Client: The site on this DUF4258 domain-containing protein mixes nonpolar and aromatic surface with charged and hydrogen-bonding groups, so a binder has to cover the former without stranding the latter away from water.

The target is: MNFKLSFHAQEQLATRALPLYLVEMVLENPQQIVESEGAKVYQSQFDYNGKMQLLRVVVNDQVDPMVVVTIYVTSKIDKYWSRKS

The starting minibinder, 80 residues long, is: GIPQLKAMLRVNQRAKNALRRQRHRLKRFKRENFGRLSKKQLIIIDATIQQLLIMIVDLPELRDQIEEEIEKQEAELAAQ

Modelled complex:
Amino acid sequence: MNFKLSFHAQEQLATRALPLYLVEMVLENPQQIVESEGAKVYQSQFDYNGKMQLLRVVVNDQVDPMVVVTIYVTSKIDKYWSRKS
Amino acid sequence: GIPQLKAMLRVNQRAKNALRRQRHRLKRFKRENFGRLSKKQLIIIDATIQQLLIMIVDLPELRDQIEEEIEKQEAELAAQ
Repeated sequence: MNFKLSFHAQEQLATRALPLYLVEMVLENPQQIVESEGAKVYQSQFDYNGKMQLLRVVVNDQVDPMVVVTIYVTSKIDKYWSRKS
Repeated sequence: GIPQLKAMLRVNQRAKNALRRQRHRLKRFKRENFGRLSKKQLIIIDATIQQLLIMIVDLPELRDQIEEEIEKQEAELAAQ
């Protein structure tokens, strides 16, 4: 998968101590792709320190290579998990 | 405390709604002025639309953290 990280997304990886390979895995093999605010969100559940989390990778795919705009992690999986996929 | 955290949730939602309105307005402006915008103007508009998106999608993450803290404090009170 060919992509770039925005400066904001790079800062989020650092502050959250998230390894880049998690973002790469989500972008290459997302469990779900949903739409939010007109952007694509690649998302997958993962185990973090014994707690199930959702990694959400927000992308702008209107440019090539696509740009990761922001990333966030949440324990509120049911809030964002699509039942229609 | 819990009342202050709940007030923060309301402010968060209000801010998100306001940012969404501004982003939609700017996207509409770009669409309605298609062909009338310079290359420099398009760069500025697109950068602004992207920055608004970042703020809009970051607010739910903060909201989720606030909700987790409320749940934690409610559980601590129930255990007393």

Consultant: Structures here are computed rather than measured, as is every verdict on whether binding improves, weakens or holds. Each variant is compared with the working design, the best one so far.

Client: What happens with D58L, D64M and E68G, all in the binder's second helix?

Consultant: The variant is far inferior by the score and is dropped. In the starting design, binder Asp58 hydrogen-bonds to target His8 and Thr70, and binder Glu68 to target Ser75. Binder Asp64 hydrogen-bonds to the target's Thr74 and Tyr80 and forms a salt bridge with its Lys79. None of the new side chains can make such bonds, but the variant cannot be placed reliably, and no single substitution can be blamed.

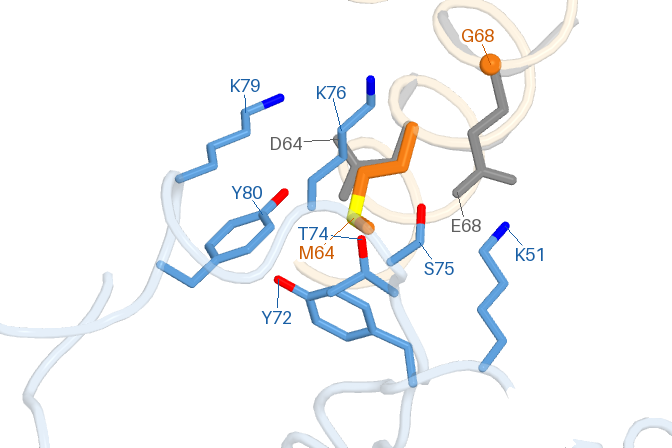
D64M and E68G are overlaid on the earlier design's pose near target Thr74, Ser75, Lys79 and Tyr80, with old side chains gray, new ones orange and target residues blue. Throughout, dashed lines are the polar contacts of just the one model drawn; a bond that most other predictions lack is treated as absent in the text.

Client: And H24N in the first helix, with Q50E and E61S in the second?

Consultant: These are predicted to be beneficial and give the new working design. Binder position 61 trades a salt bridge with target Arg16 for a hydrogen bond and still rests against target Tyr72. Neither Asn24 nor Glu50 of the binder has a steady partner, so the contacts do not explain the gain.

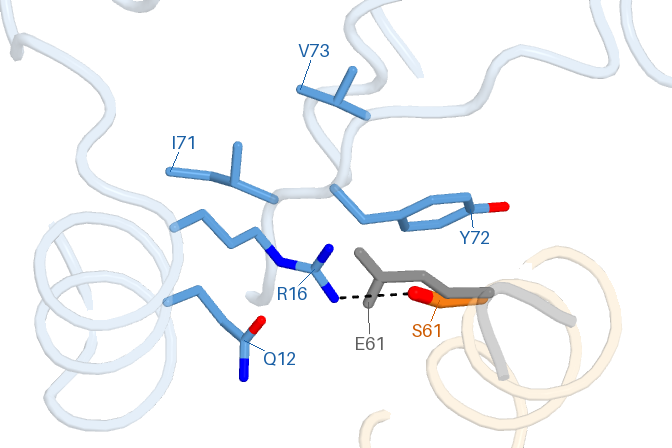
E61S is shown with target Gln12, Arg16 and Tyr72.

Client: What about Q4M, in the first helix?

Consultant: It is predicted to be neutral and is not kept. Neither glutamine nor methionine engages the target steadily from there.

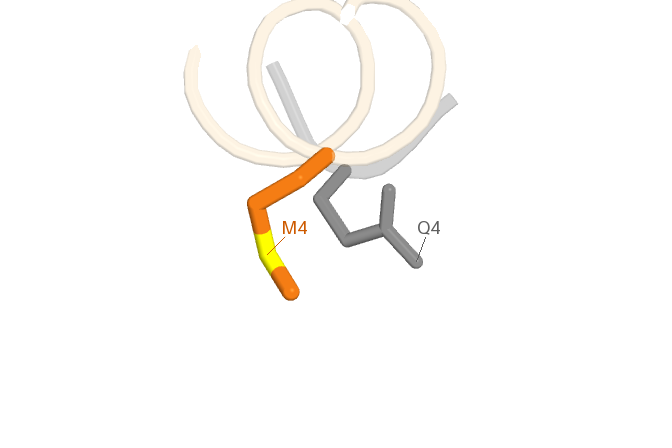
Q4M is shown with no target residue close enough to draw.

Client: Does K72R, in the second helix, change anything?

Consultant: The variant is about level by the score, so lysine stays. The swap preserves a positive charge at a binder position without a lasting target contact. Binder Glu68 gains a hydrogen bond to the backbone of target Ser75, to no evident advantage.

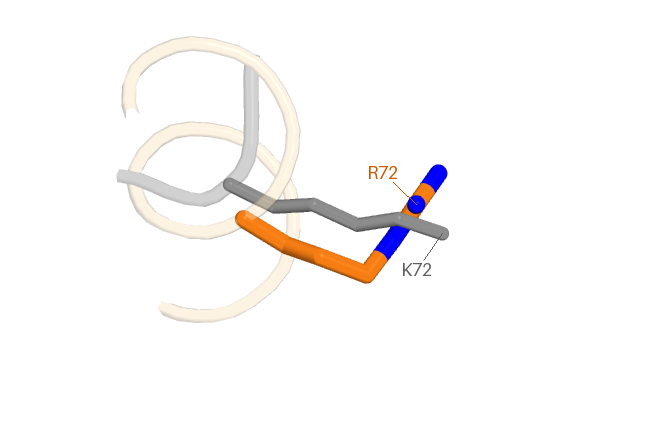
K72R is shown, with the target too distant to appear.

Client: How does E67Y fare, in the same helix?

Consultant: It is predicted to be deleterious and is set aside. Binder Glu67 forms a salt bridge with target Lys79, whereas tyrosine only grazes the target's Lys76 and Lys79. A neutral ring probably suits these lysines less well than a carboxylate does.

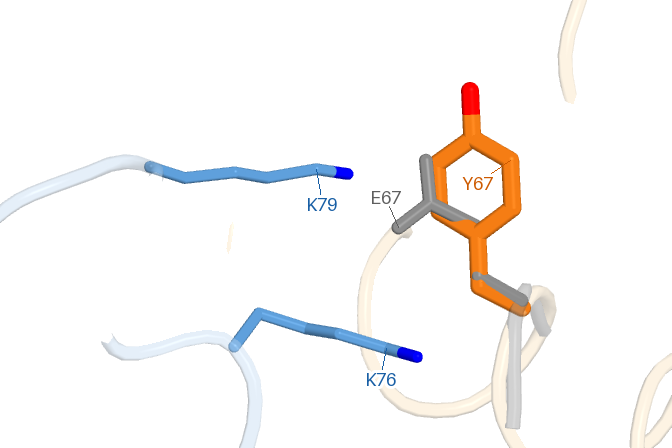
E67Y is shown with target Lys76 and Lys79.

Client: What of the neighboring pair R63Y and D64T?

Consultant: Together they are far inferior by the score, and the working design stands. The variant removes binder Arg63 from beside the like-charged target Lys79, but also takes away the Asp64 carboxylate that pairs with that lysine. The lost acid is the likelier culprit, though there is no dependable model of this complex.

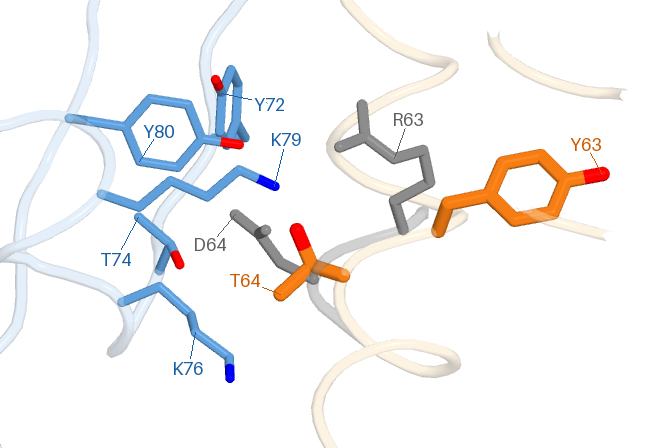
R63Y and D64T are shown with target Thr74, Lys79 and Tyr80.

Client: Suppose the second helix takes I54V, S61H and E67I.

Consultant: That combination is inferior by the score and goes no further. Binder Val54 still lies against target His8 and Val69. Binder His61 hydrogen-bonds to target Arg56 in place of Arg16, and binder Ile67 loses the salt bridge to target Lys79. Other contacts shift too, including the loss of the bond from binder Asp64 to target Thr74, so the cost may be shared.

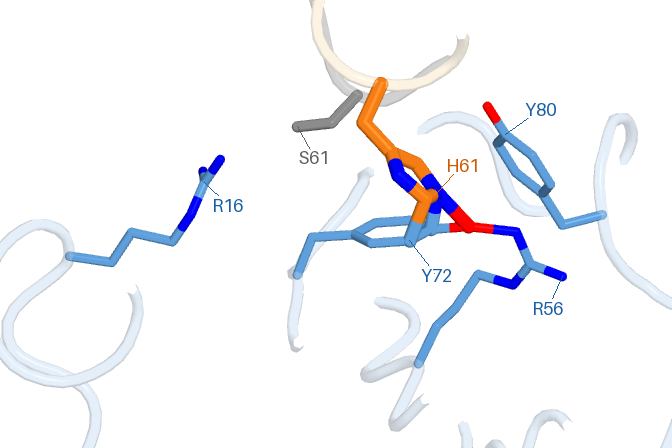
S61H is shown with target Arg16, Arg56, Tyr72 and Tyr80.

Client: And P60W with R63Y, also in the second helix?

Consultant: This variant is far superior by the score and becomes the working design. Binder Pro60 only skims the target, while Trp60 lies against target Ser36, Glu37 and Tyr72. Binder Tyr63 makes little contact but removes the positive charge near target Lys79. Added packing, reduced repulsion and removal of a helix-straining proline could all contribute. Since R63Y is tolerated here, D64T looks more responsible for the earlier pair's result.

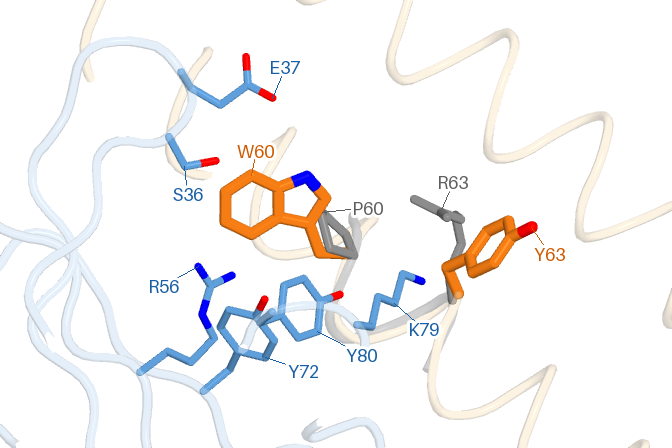
P60W and R63Y are shown with target Ser36, Glu37, Tyr72 and Lys79.

Client: What if S61E restores the original glutamate?

Consultant: The reversal is predicted to be neutral, so serine remains. A salt bridge to target Arg16 replaces the hydrogen bond, and contact with target Tyr72 persists. Either polar partner seems adequate, which cautions against crediting serine for the earlier gain.

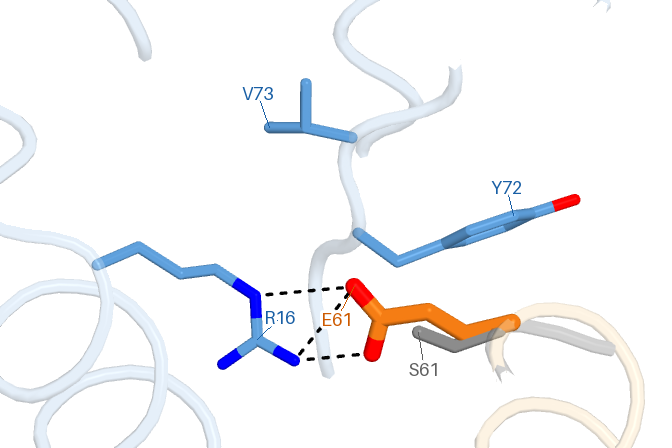
S61E is shown with target Arg16, Tyr72 and Val73.

Client: How about I54Y, earlier in that helix?

Consultant: By the score it is neither superior nor inferior, and isoleucine is retained. Tyrosine covers target His8 and Val69 as isoleucine does and also reaches target Thr70. There appears to be room for a ring, but no reward for it.

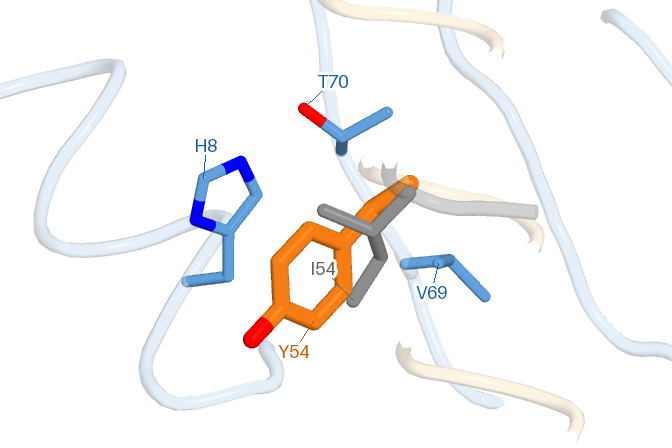
I54Y is shown with target His8, Val69 and Thr70.

Client: What does D64L do alone?

Consultant: It is predicted to be strongly deleterious and is discarded. No reliable bound arrangement emerges. Leucine is branched much like aspartate, but cannot hydrogen-bond to target Thr74 and Tyr80 or balance the charge of target Lys79. This isolates binder position 64 and suggests that its polar chemistry matters greatly.

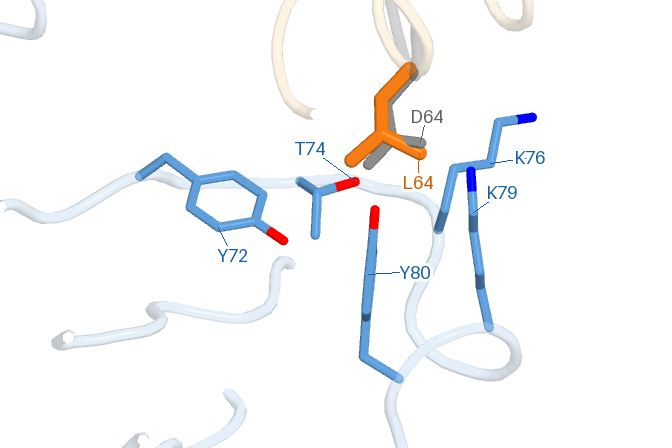
D64L is overlaid on the earlier design's pose near target Thr74, Lys76, Lys79 and Tyr80.

Client: Then what about E50Q, D64G and E68D, along the second helix?

Consultant: The variant is far inferior by the score, and none of it is carried forward. Binder Gln50 touches target Val69, as Glu50 now does, and binder Asp68 forms a salt bridge with target Lys76 instead of bonding to target Ser75. Binder Gly64, having no side chain, gives up the aspartate's whole network, which the new salt bridge apparently cannot replace.

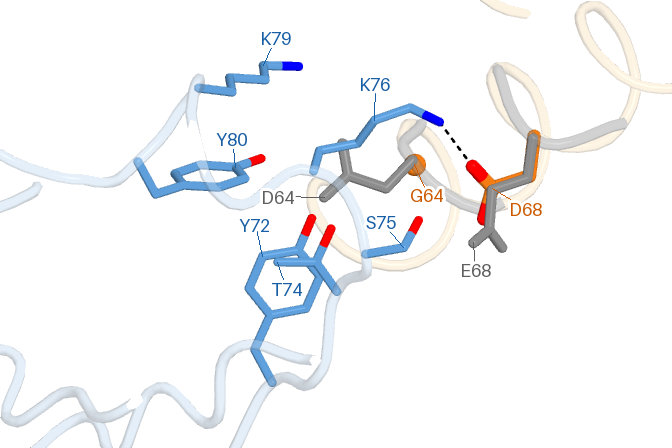
D64G and E68D are shown with target Thr74, Ser75, Lys76 and Lys79.

Client: And R20Y in the first helix, with D64N and E67D?

Consultant: These are predicted to be strongly deleterious and are rejected. The binder's placement is uncertain, so only chemistry guides the reading. Tyrosine cannot keep binder Arg20's salt bridge to target Glu37, asparagine retains Asp64's shape without its charge, and Asp67 has less reach than glutamate. Any of these could contribute.

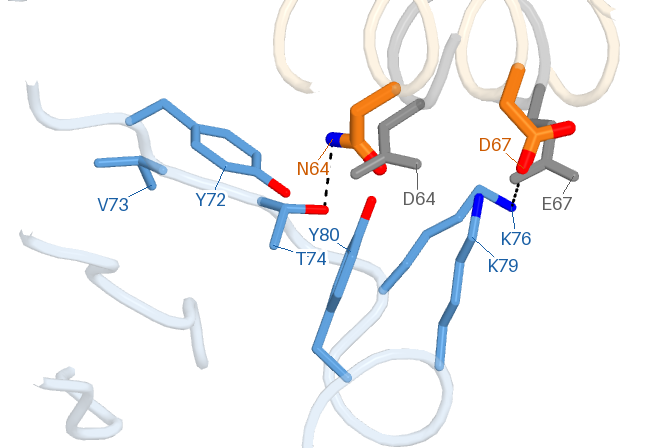
D64N and E67D are shown with target Thr74, Lys76, Lys79 and Tyr80.

Client: What if R20Y is paired with V57S in the second helix?

Consultant: That pair is inferior by the score and is not adopted. Binder Tyr20 still leans on target Glu37, without the salt bridge. Binder Val57 sits against the target's strand residues Val58, Thr70 and Tyr72, which the smaller, polar serine hardly reaches. Both lost charge pairing and lost packing are plausible causes.

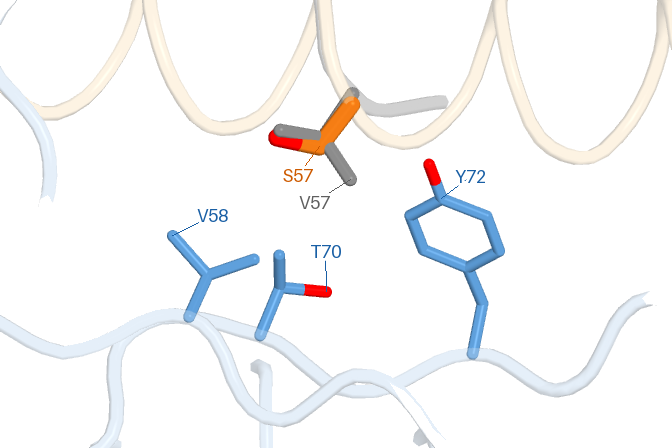
V57S is shown with target Val58, Thr70 and Tyr72.

Client: How do I54Y, D58E and E71F do together in the second helix?

Consultant: They are far inferior by the score, leaving the working design unchanged. Binder Tyr54 meets target His8 and Thr70 but leaves Val69, and binder Glu58 hydrogen-bonds to target Gln12. Binder Phe71 loses the glutamate's salt bridge with target Lys76 and finds no steady replacement. Because I54Y alone is predicted to be neutral, suspicion falls on the other two or on the combination.

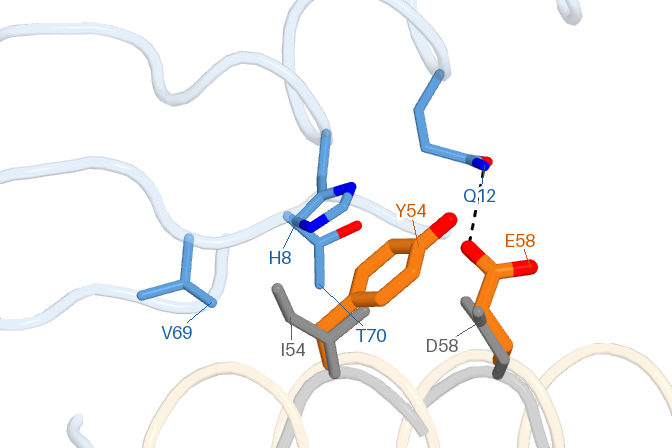
I54Y and D58E are shown with target His8, Gln12, Val69 and Thr70.

Client: What about R20H by itself?

Consultant: It is predicted to be deleterious, so arginine stays. Histidine still touches target Glu37, but offers a hydrogen bond in place of the salt bridge, and binder Leu53 and Ile56 lose contact with that glutamate. A long, positive side chain probably serves this acidic loop residue better than a shorter, mostly neutral one.

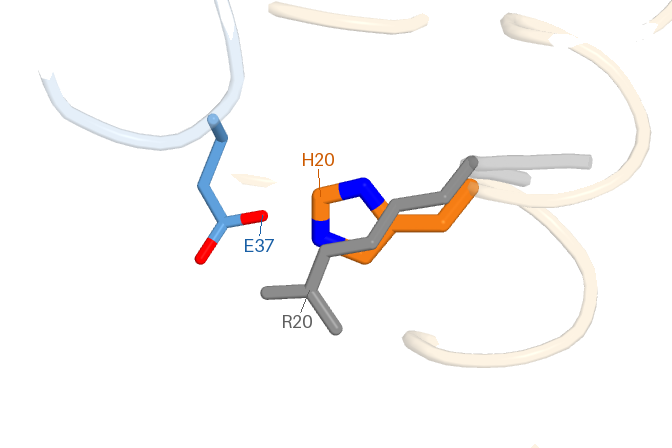
R20H is shown with target Glu37.

Client: And W60L, back in the second helix?

Consultant: Leucine is predicted to be beneficial and enters the working design. It only brushes target Glu37, Tyr72 and Tyr80, where tryptophan had firmer contacts, and the salt bridge from binder Glu67 to target Lys79 disappears. The contacts do not account for the improvement. They do suggest that neither the large ring nor that salt bridge is essential.

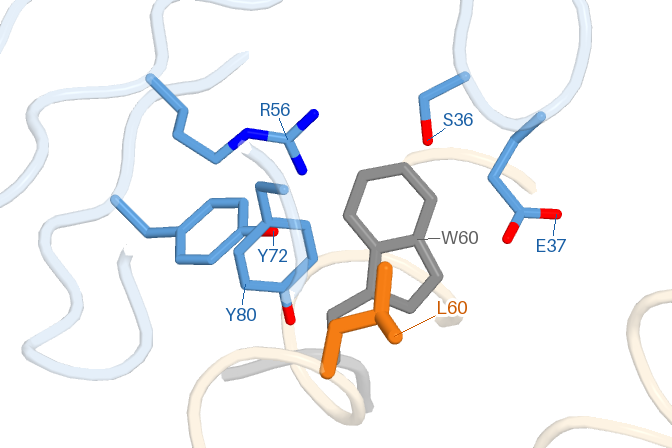
W60L is shown with target Ser36, Glu37, Tyr72 and Tyr80.

Client: How does D64Q compare?

Consultant: It is far inferior by the score, and aspartate is kept. Glutamine preserves the hydrogen bonds to target Thr74 and Tyr80, but loses the close packing against them and the salt bridge to target Lys79. Hydrogen bonding alone therefore seems insufficient without the negative charge, the compact fit or both.

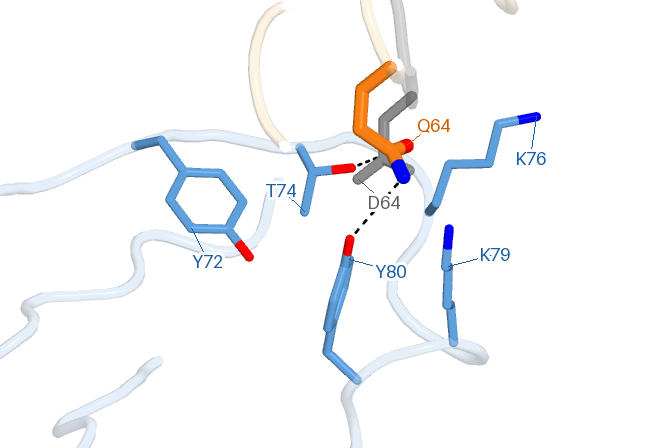
D64Q is shown with target Thr74, Lys76, Lys79 and Tyr80.

Client: Which design comes out best overall?

Consultant: The one carrying H24N, Q50E, P60L, E61S and R63Y. It is far superior to the start by the score, and its interface is predicted with confidence.

Its sequence is: GIPQLKAMLRVNQRAKNALRRQRNRLKRFKRENFGRLSKKQLIIIDATIEQLLIMIVDLLSLYDQIEEEIEKQEAELAAQ

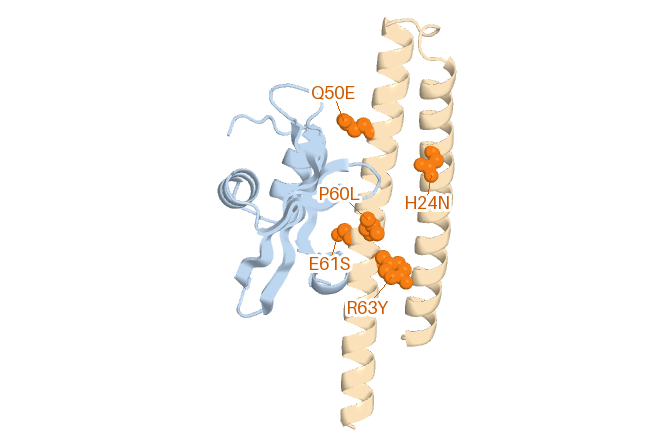
The whole final complex is shown with the target pale blue, the binder pale orange and side chains that differ from the start as orange spheres.

Client: So what does this target want from a binder?

Consultant: Above all, the predictions favor aspartate at binder position 64, facing target Thr74, Lys79 and Tyr80. They also favor arginine at binder position 20, opposite target Glu37. The binder's nonpolar Leu53, Ile54, Ile56 and Val57 supply packing, with tyrosine tolerated at 54, and either serine or glutamate at 61 suits target Arg16. Binder Glu68 and Glu71 pair with target Lys51 and Lys76, though neither is tested alone. At binder position 60, leucine is preferred to tryptophan, and at 67, glutamate to tyrosine.

The predictions argue against keeping the binder's Pro60 and Arg63 together, against stripping away acids that face the target's lysines, and most firmly against an uncharged residue at binder position 64, even one that can hydrogen-bond.